The starting design is a 63-residue minibinder, largely helical, with a long loop trailing from its C-terminal end. Its target is uridine kinase from a Christensenellaceae bacterium, and at the outset the model cannot place it on that protein with any confidence. Every structure and binding effect described here, however plausible, is a prediction and has not been measured.

The target sequence: MKNDSTFNLLSYINEKLSGRNTPLLVAIDGRCASGKTTLASHLHRMFPDSIVFHMDDFFLPPSMRTKERLNTPGGNVHYERFLYEVLKQLPNNAPFTYNKYSCMTNSLTAVQAYPATLNIIEGAYCMHPTLVDFYDVKIFLDILPSLQQSRLIKREGEEGFIAFKDRWIPLEEKYLSHYKIDEKADFVLSAHA

The starting binder: MDEEFLSKLSPRTLAAIFNALDAISRDSKNLSPKTRREIRELMKLIVREMFGGFPEDEAARAR

In silico complex, binder last:
């Protein structure tokens, strides 16, 4: 079994942590259904002094969903709020509060956070140009279209997959190609069956 | 050490072993090439146990 790339990622993170006295920031961007949340969970288990931030908590609220904003690559995520509430706070190495947005309730929930030794940011759009230069390690998770479809159908059902095919995947592809996100990554990992 | 034994260890224990072996490999100038290779192979087995079925990197540094 070939796990050299995952080994190299873990070794690289350990190298970056060695002798460091400030929070390390790791970003996991990638195609939907590529395993971003699973990788974040595995890194959290490998590095117990860690915390995970989810870009899904920073989806754009309805009041900001103008045609112009939604036509902007990556515009459906509130990257401004993530920058100010999270990324600018992490280097202070002190407790802070950020807000999780829920599309279900259209509301914010305050969460207190404590910067960890390792801070993992996971989710599509997390390497947006306004955010990308804050990260010490940048990971891109890729997936072949056939495997992506198979995973999405299994998770969402055939009807649920149509929304991804017709809306969410095209939006992600626009963002990925426009900003060349995979070229910004230190590690590109590919999903397997 | 065989793969069945590793499967009985908790994720926290596997993580601790991996990180300790990595630190030894990084900090010790006295390890023989054979010992370094054997440590690296053990570290790879731990990764396989923890990330079996997980995506493998294609070639991140080529980008």
């Amino acid at each position: 079994m070939k796990n050299d790339s995952t080994f190299n990622l873990l070794s690289y993170i350990n190298e970056k942590l060695s002798g460091r006295n400030t929070p390390l920031l790791v970003a996991i961007d990638g195609r939907c259904a590529s395993g971003k949340t699973t990788l974040a969970s595995h890194l959290h288990r490998m590095f117990p002094d860690s915390i995970v931030f989810h870009m899904d908590d920073f989806f754009l609220p309805p009041s900001m969903r103008t045609k112009e904003r939604l036509n902007t690559p990556g515009g459906n995520v509130h990257y401004e709020r993530f920058l100010y509430e999270v990324l600018k706070q992490l280097p202070n190495n002190a407790p802070f509060t950020y807000n999780k947005y829920s599309c279900m309730t259209n509301s914010l929930t305050a969460v207190q956070a404590y910067p960890a030794t390792l801070n993992i940011i996971e989710g599509a759009y997390c390497m947006h140009p306004t955010l990308v230069d804050f990260y010490d390690v940048k990971i891109f998770l890729d997936i072949l279209p056939s495997l992506q479809q198979s995973r999405l159908i299994k998770r969402e059902g055939e009807e649920g997959f149509i929304a991804f095919k017709d809306r969410w995947i095209p939006l992600e592809e626009k963002y990925l190609s426009h900003y060349k996100i995979d070229e910004k990554a230190d590690f590109v990992l590919s999903a397997h069956a | 050490m065989d793969e069945e034994f590793l499967s009985k260890l908790s994720p926290r224990t596997l993580a601790a072993i991996f990180n300790a072996l990595d630190a030894i490999s990084r900090d010790s100038k006295n390890l023989s090439p054979k010992t370094r290779r054997e440590i690296r192979e053990l570290m790879k087995l731990i990764v396989r146990e923890m990330f079996g079925g997980f995506p493998e990197d294609e070639a991140a540094r080529a980008r």

Each variant is built on the best design so far, which we will call the baseline. Changes always refer to the binder.

Binding is first modelled for E58Q, which neither helps nor hurts. The change removes a negative charge from the binder's tail, and the new glutamine finds no lasting partner on the target. The starting design remains the baseline.

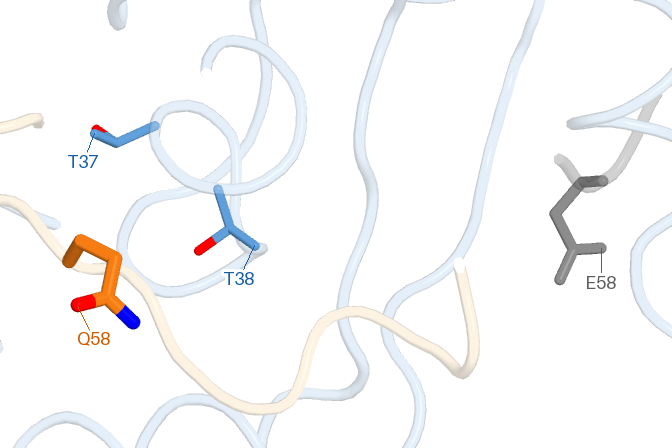
E58Q near target T37 and T38, with the old binder laid onto the new pose, the old side chain in gray, the new one in orange and target residues in blue. Each close-up shows one of several predicted models, with close polar atoms joined by dashes; a bond that most other predictions lack is treated as absent in the text.

N19H, in the binder's second helix, makes it stickier toward the target in the prediction. There is now a defined pose, in which H19 hydrogen bonds to target N14 and to the backbone of target M46, while packing against target M46 and F47. Histidine can form hydrogen bonds as asparagine does, but it also offers a flat ring to nonpolar neighbors. That combination probably suits a spot where polar and greasy groups sit side by side. N19H joins the baseline.

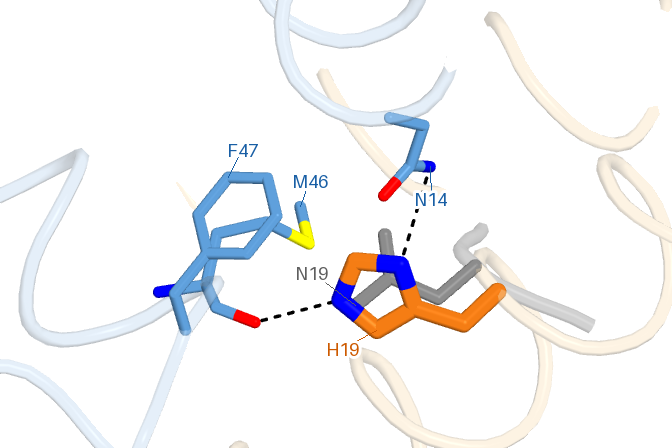
N19H with target N14, M46 and F47.

With N30G included, the binder is expected to track the baseline closely. Position 30 lies in a loop between helices, and neither asparagine nor glycine keeps in touch with the target there. The change is left behind.

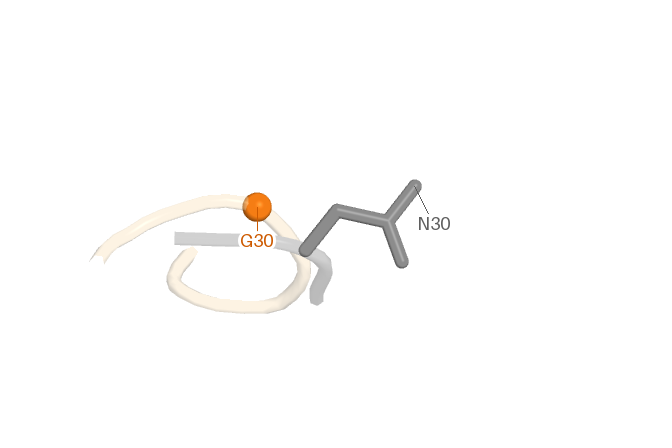
N30G, with no target residue close enough to draw.

In this model, K44R/A62D appears to leave the binder no better or worse at binding. In the third helix, arginine keeps the salt bridge that K44 makes with target D4, but gives up its packing on target F7. In the tail, A62 only grazes target G35 and R155, and aspartate has no regular contact at all. The pose shifts and binder V47 comes off target T6, yet the net effect is negligible and neither change is kept.

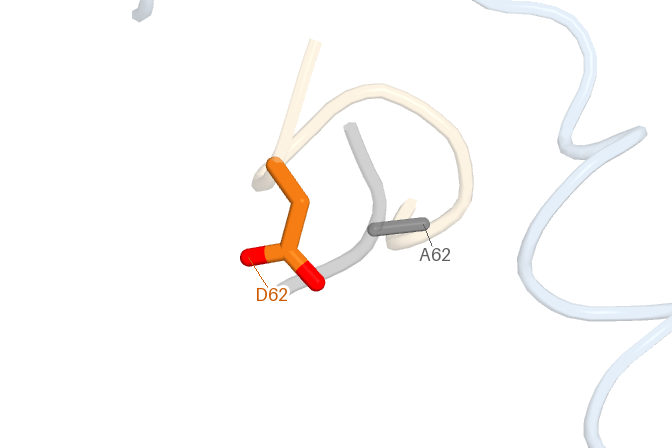
A62D, with the old binder laid onto the new pose and no target residue close enough to draw.

After A60E, the binder is predicted to hold on about as tightly as the baseline does. The alanine brushes target R151, whereas the glutamate brushes target G35, K36, T37 and R155. An acid near lysine and arginine could form a salt bridge, but these encounters stay glancing. The baseline keeps its alanine.

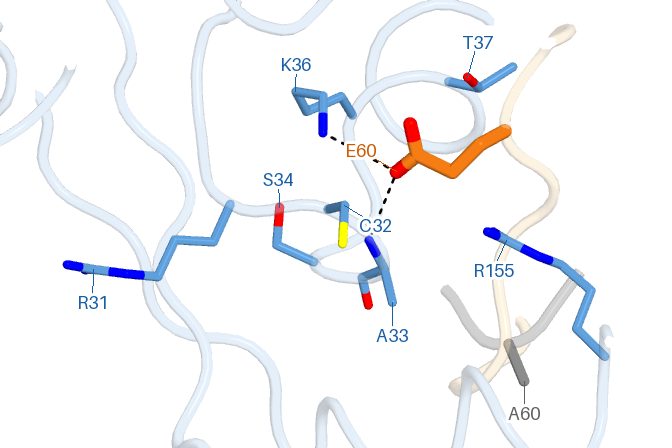
A60E near target S34, K36, T37 and R155, with the old binder laid onto the new pose.

Next comes H19W/R40S/E56K, which hurts predicted binding. The model can no longer settle on a pose. Tryptophan is much bulkier than H19 and may be unable to reproduce its hydrogen bonds to target N14 and the M46 backbone. Serine lacks the long stalk that R40 lays on target F7, and lysine reverses the charge of E56, which rests against target H192. Any of these could be responsible, and all three are discarded.

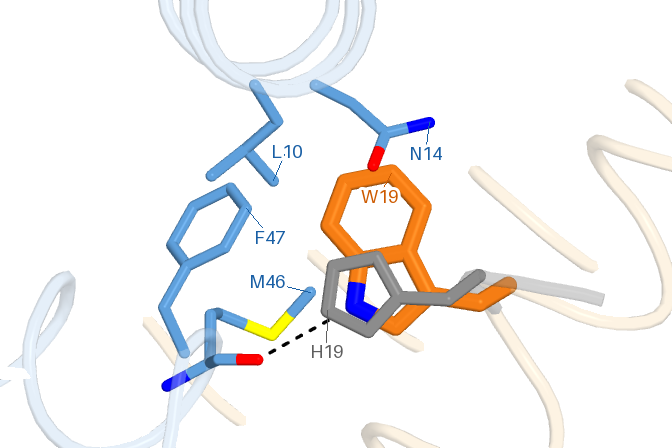
H19W with target L10, N14, M46 and F47.

R63K leaves the binder no more or less sticky in the model. This is the last residue of the chain, where arginine just reaches target T37. Lysine preserves the charge and makes no persistent contact. The pose moves, but so marginal a contact seems to matter little, and the baseline stands.

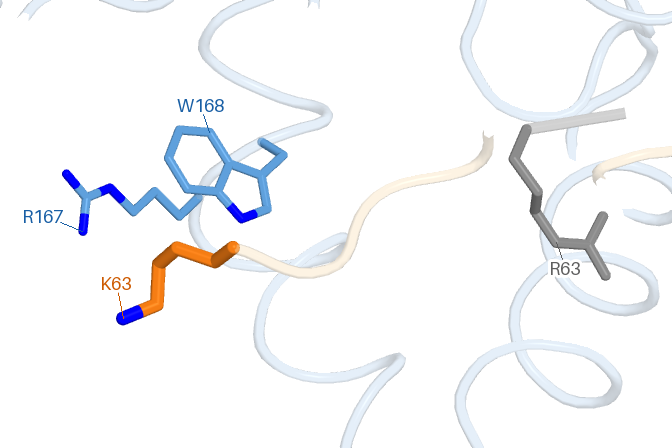
R63K near target R167 and W168, with the old binder laid onto the new pose.

Carrying R40V/F51R/A60L, the binder is predicted to underperform the baseline. Its placement again becomes uncertain. Binder F51, just past the third helix, normally nestles among target T6, L10, H42 and M46, and a charged arginine looks like a poor match for that largely nonpolar patch. However, valine also shortens the side chain that lies on target F7, and leucine adds bulk where A60 skims target R151. The variant cannot separate these effects, and it is dropped.

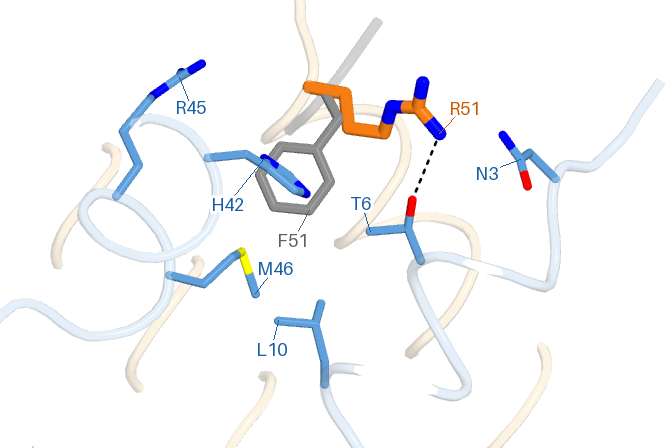
F51R with target T6, L10, H42 and M46.

D22S/R40L/R61F appears to make the binder neither better nor worse at binding in the model. Serine at 22 still hydrogen bonds to and packs on target N14, as aspartate did, so that contact does not need a negative charge. Leucine at 40 has only a light touch on target F7, and phenylalanine at 61 loses the arginine's faint contact with target T38. The pose shifts, bringing binder R26 against target S18. Nothing is carried forward, but we learn that R40 can be replaced, at least in this company.

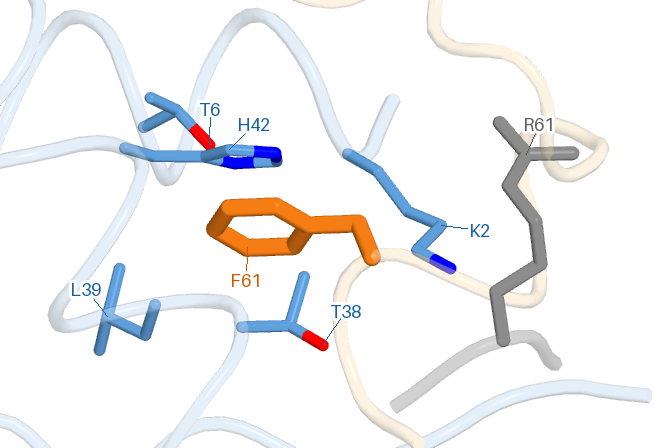
R61F near target T38, L39 and H42, with the old binder laid onto the new pose.

After F51Y, the computed grip on the target is looser than the baseline's. One added hydroxyl is enough to leave the binder without a reliable pose. The phenylalanine's site among target T6, L10, H42 and M46 probably has no room for that group, or no hydrogen-bonding partner to make up for burying it. A preference for a strictly nonpolar ring would also fit the earlier variant containing F51R. F51 stays.

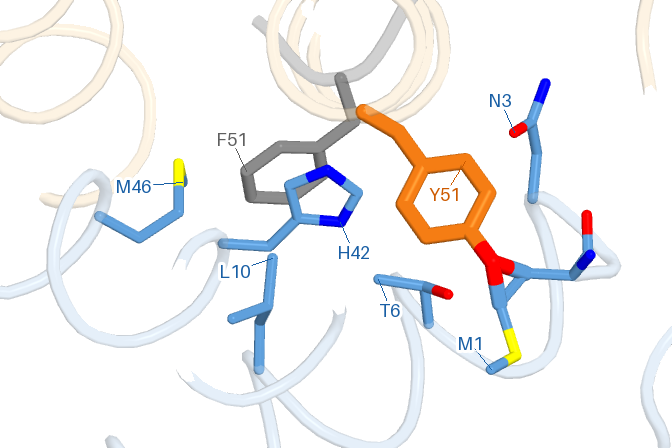
F51Y with target T6, L10, H42 and M46.

The model next evaluates D22W/E56V, which helps binding. W22 gives up the aspartate's hydrogen bond to target N14 and spreads across target S11, N14 and E15. Even polar residues have carbon-rich portions on which a broad ring can rest. In the tail, V56 packs on the nonpolar target L189, whereas glutamate lay against target H192.

The pose adjusts too. Binder F54 meets target G35, and binder P55 packs on target H192 and forms a backbone-to-backbone hydrogen bond with it. Better packing is a reasonable explanation, though the credit cannot be divided between the changes. Both enter the baseline.

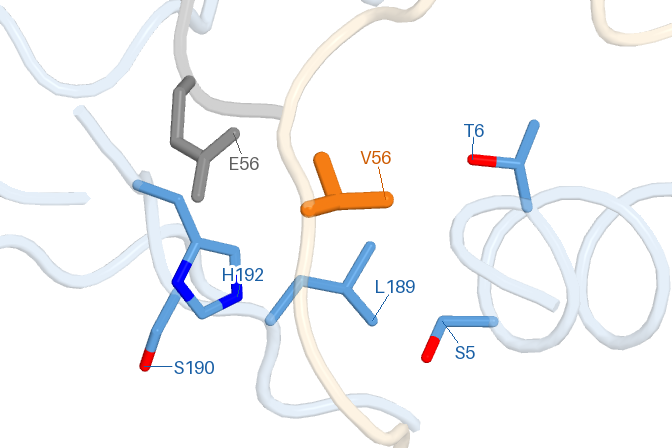
E56V near target L189, S190 and H192, with the old binder laid onto the new pose.

E58D has no appreciable effect on predicted stickiness. In the current pose, E58 hydrogen bonds through its backbone to target S5. The shorter aspartate merely skims target S5 and S190, so that bond appears to be dispensable. The baseline is unchanged.

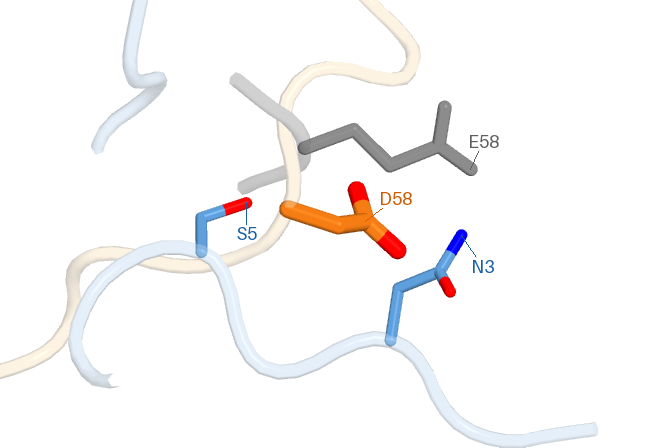
E58D with target N3 and S5.

With G52P/E58Q/A60E in place, the binder is expected to outbind the baseline. G52 has no consistent contact, but proline packs on target H42. Q58 loses the backbone bond to target S5, and E60, unlike the alanine, just reaches target N3.

The pose shifts toward the target's helices. Binder H19 gains packing on target M46, the backbone of binder M50 hydrogen bonds to target H42, and binder F51 reaches target L39. Meanwhile, binder P55 and D57 lose their backbone bonds to target H192 and S190, and binder V56 leaves target L189.

Proline restricts the backbone far more than glycine and may steady the loop beside F51. It is a tempting explanation, since E58Q and A60E each did little alone. Those tests used earlier baselines, however, and G52P is not isolated here. All three changes are carried forward.

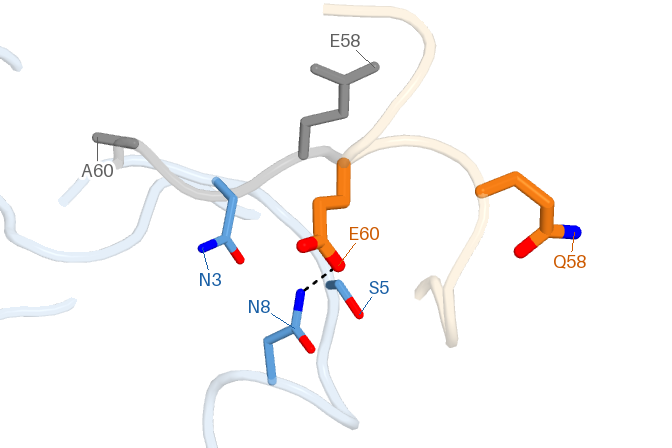
E58Q and A60E near target N3, S5 and N8, with the old binder laid onto the new pose.

In this model, D57E appears to leave the binder worse at binding. D57 hardly contacts target S5, while the longer glutamate packs on target H192 and makes a backbone-to-backbone hydrogen bond with target S190. Binder P55 regains its bond to target H192, and binder V56 settles on target L189 and S190.

As the pose shifts, though, binder M50 loses its hydrogen bond to target H42, and binder F51 comes away from target L10 and L39. The new tail contacts seem to be a poor exchange for close packing around F51. D57 is retained.

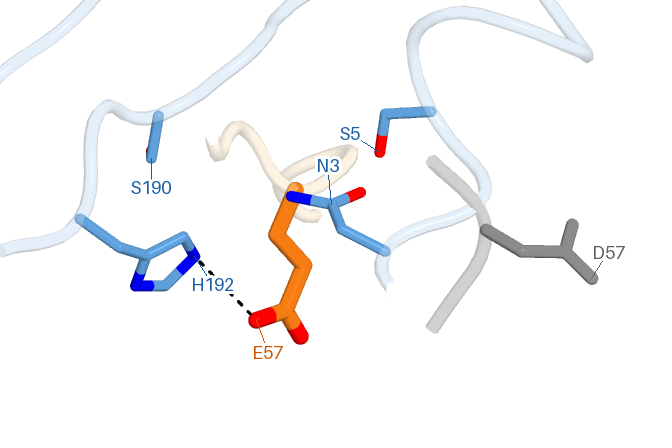
D57E near target S5, S190 and H192, with the old binder laid onto the new pose.

After L45A, the binder is predicted to hold the target more tightly than the baseline does. Neither leucine nor alanine at this third-helix position has a stable contact with the target. The only gain is far along the chain, where binder R61 hydrogen bonds to the backbone of target K2. Alanine is a good helix former, so the effect might work through the binder's own fold, but the contacts do not really explain it. L45A becomes part of the baseline.

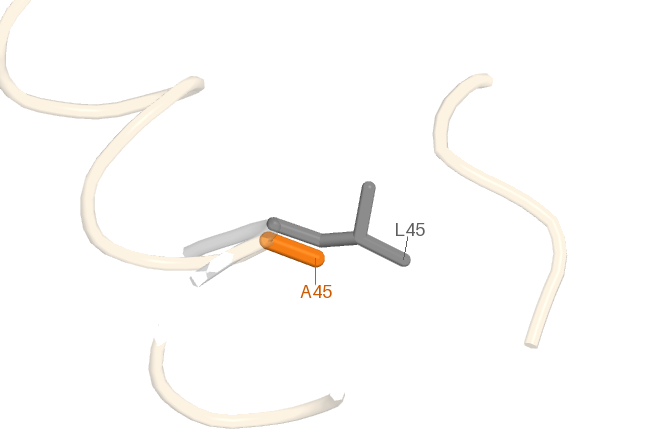
L45A, with no target residue close enough to draw.

D57E is then evaluated on this updated baseline, where it hurts predicted binding badly. The aspartate only grazes target D4 and S5. Glutamate again pairs its backbone with target S190, and now both packs on and hydrogen bonds to target H192. Binder P55 and V56 return to target H192 and L189, and the backbone of binder M50 switches from target H42 to target R45.

In the shifted pose, binder H19 no longer packs on target M46, and binder F51 loses target L39. Both D57E variants thus suggest that a residue can improve its own contacts while pulling more valuable ones apart. The change is set aside.

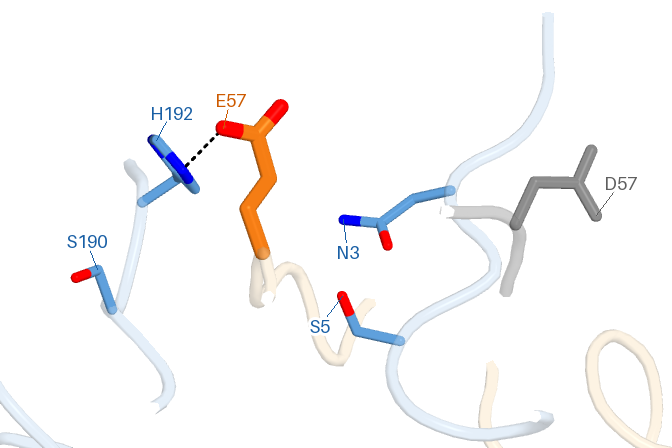
D57E on the updated baseline, near target S5, S190 and H192, with the old binder laid onto the new pose.

P55D/A59G renders the binder about as sticky as the baseline, by prediction. Aspartate keeps the hydrogen bonds that the P55 backbone makes with target T6 and adds one to target H192. Glycine loses the alanine's slight contact with target D4. Elsewhere, binder R12 gains packing on target P48, while binder R61 loses its bond to target K2. The gains and losses may simply cancel, and neither change is adopted.

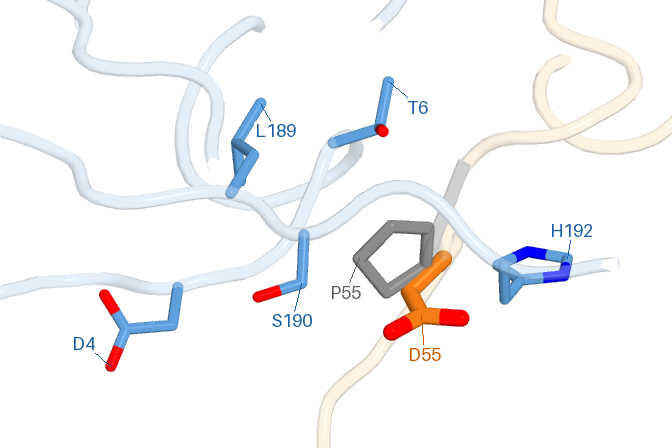
P55D with target T6, S190 and H192.

The best design overall carries N19H/D22W/L45A/G52P/E56V/E58Q/A60E. Its predicted binding is far better than that of the start, and the model is confident about its interface.

The final binder: MDEEFLSKLSPRTLAAIFHALWAISRDSKNLSPKTRREIRELMKAIVREMFPGFPVDQAERAR

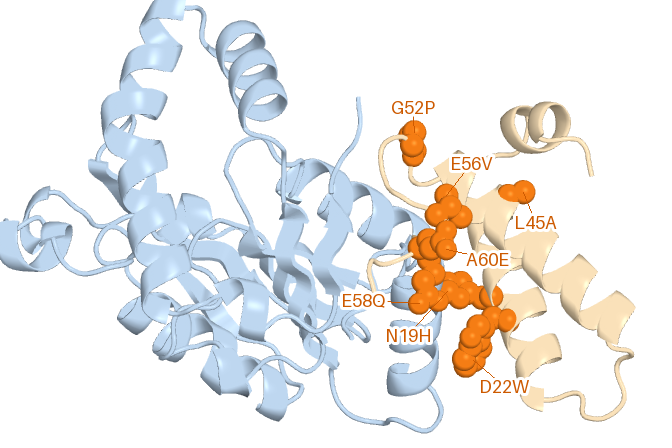
The whole final complex, with the target in pale blue, the binder in pale orange and the side chains that differ from the start as orange spheres.

For this target, the predictions favor a nonpolar core laid against its N-terminal helix and the helix bearing H42 and M46. Binder F51 is central, packing on target T6, L10, L39, H42, L43 and M46, and phenylalanine is the preferred side chain there. Binder F18, V47, M50 and F54 extend the nonpolar surface, though none was varied. Target F7 is covered by binder F18 and M43 along with R40 and K44, where there is some latitude.

Beside that core, the predictions favor histidine at binder position 19, which can hydrogen bond to target N14 and the M46 backbone while packing on target M46 and F47. A broad aromatic at 22 and a proline at 52 also fit well, although each arrived with other changes. Alanine is favored at 45 for reasons that remain unclear. The tail attaches largely through its backbone, with binder G53, P55 and V56 bonding to target H192, T6 and F7, respectively, while binder R61 forms a salt bridge with target D4.

The predictions argue against a hydroxyl or a charge at binder position 51, against glutamate at 57 and, less certainly, against tryptophan at 19. Above all, they disfavor extra tail contacts with the target's C-terminal end when those come at the expense of packing around binder F51 and H19.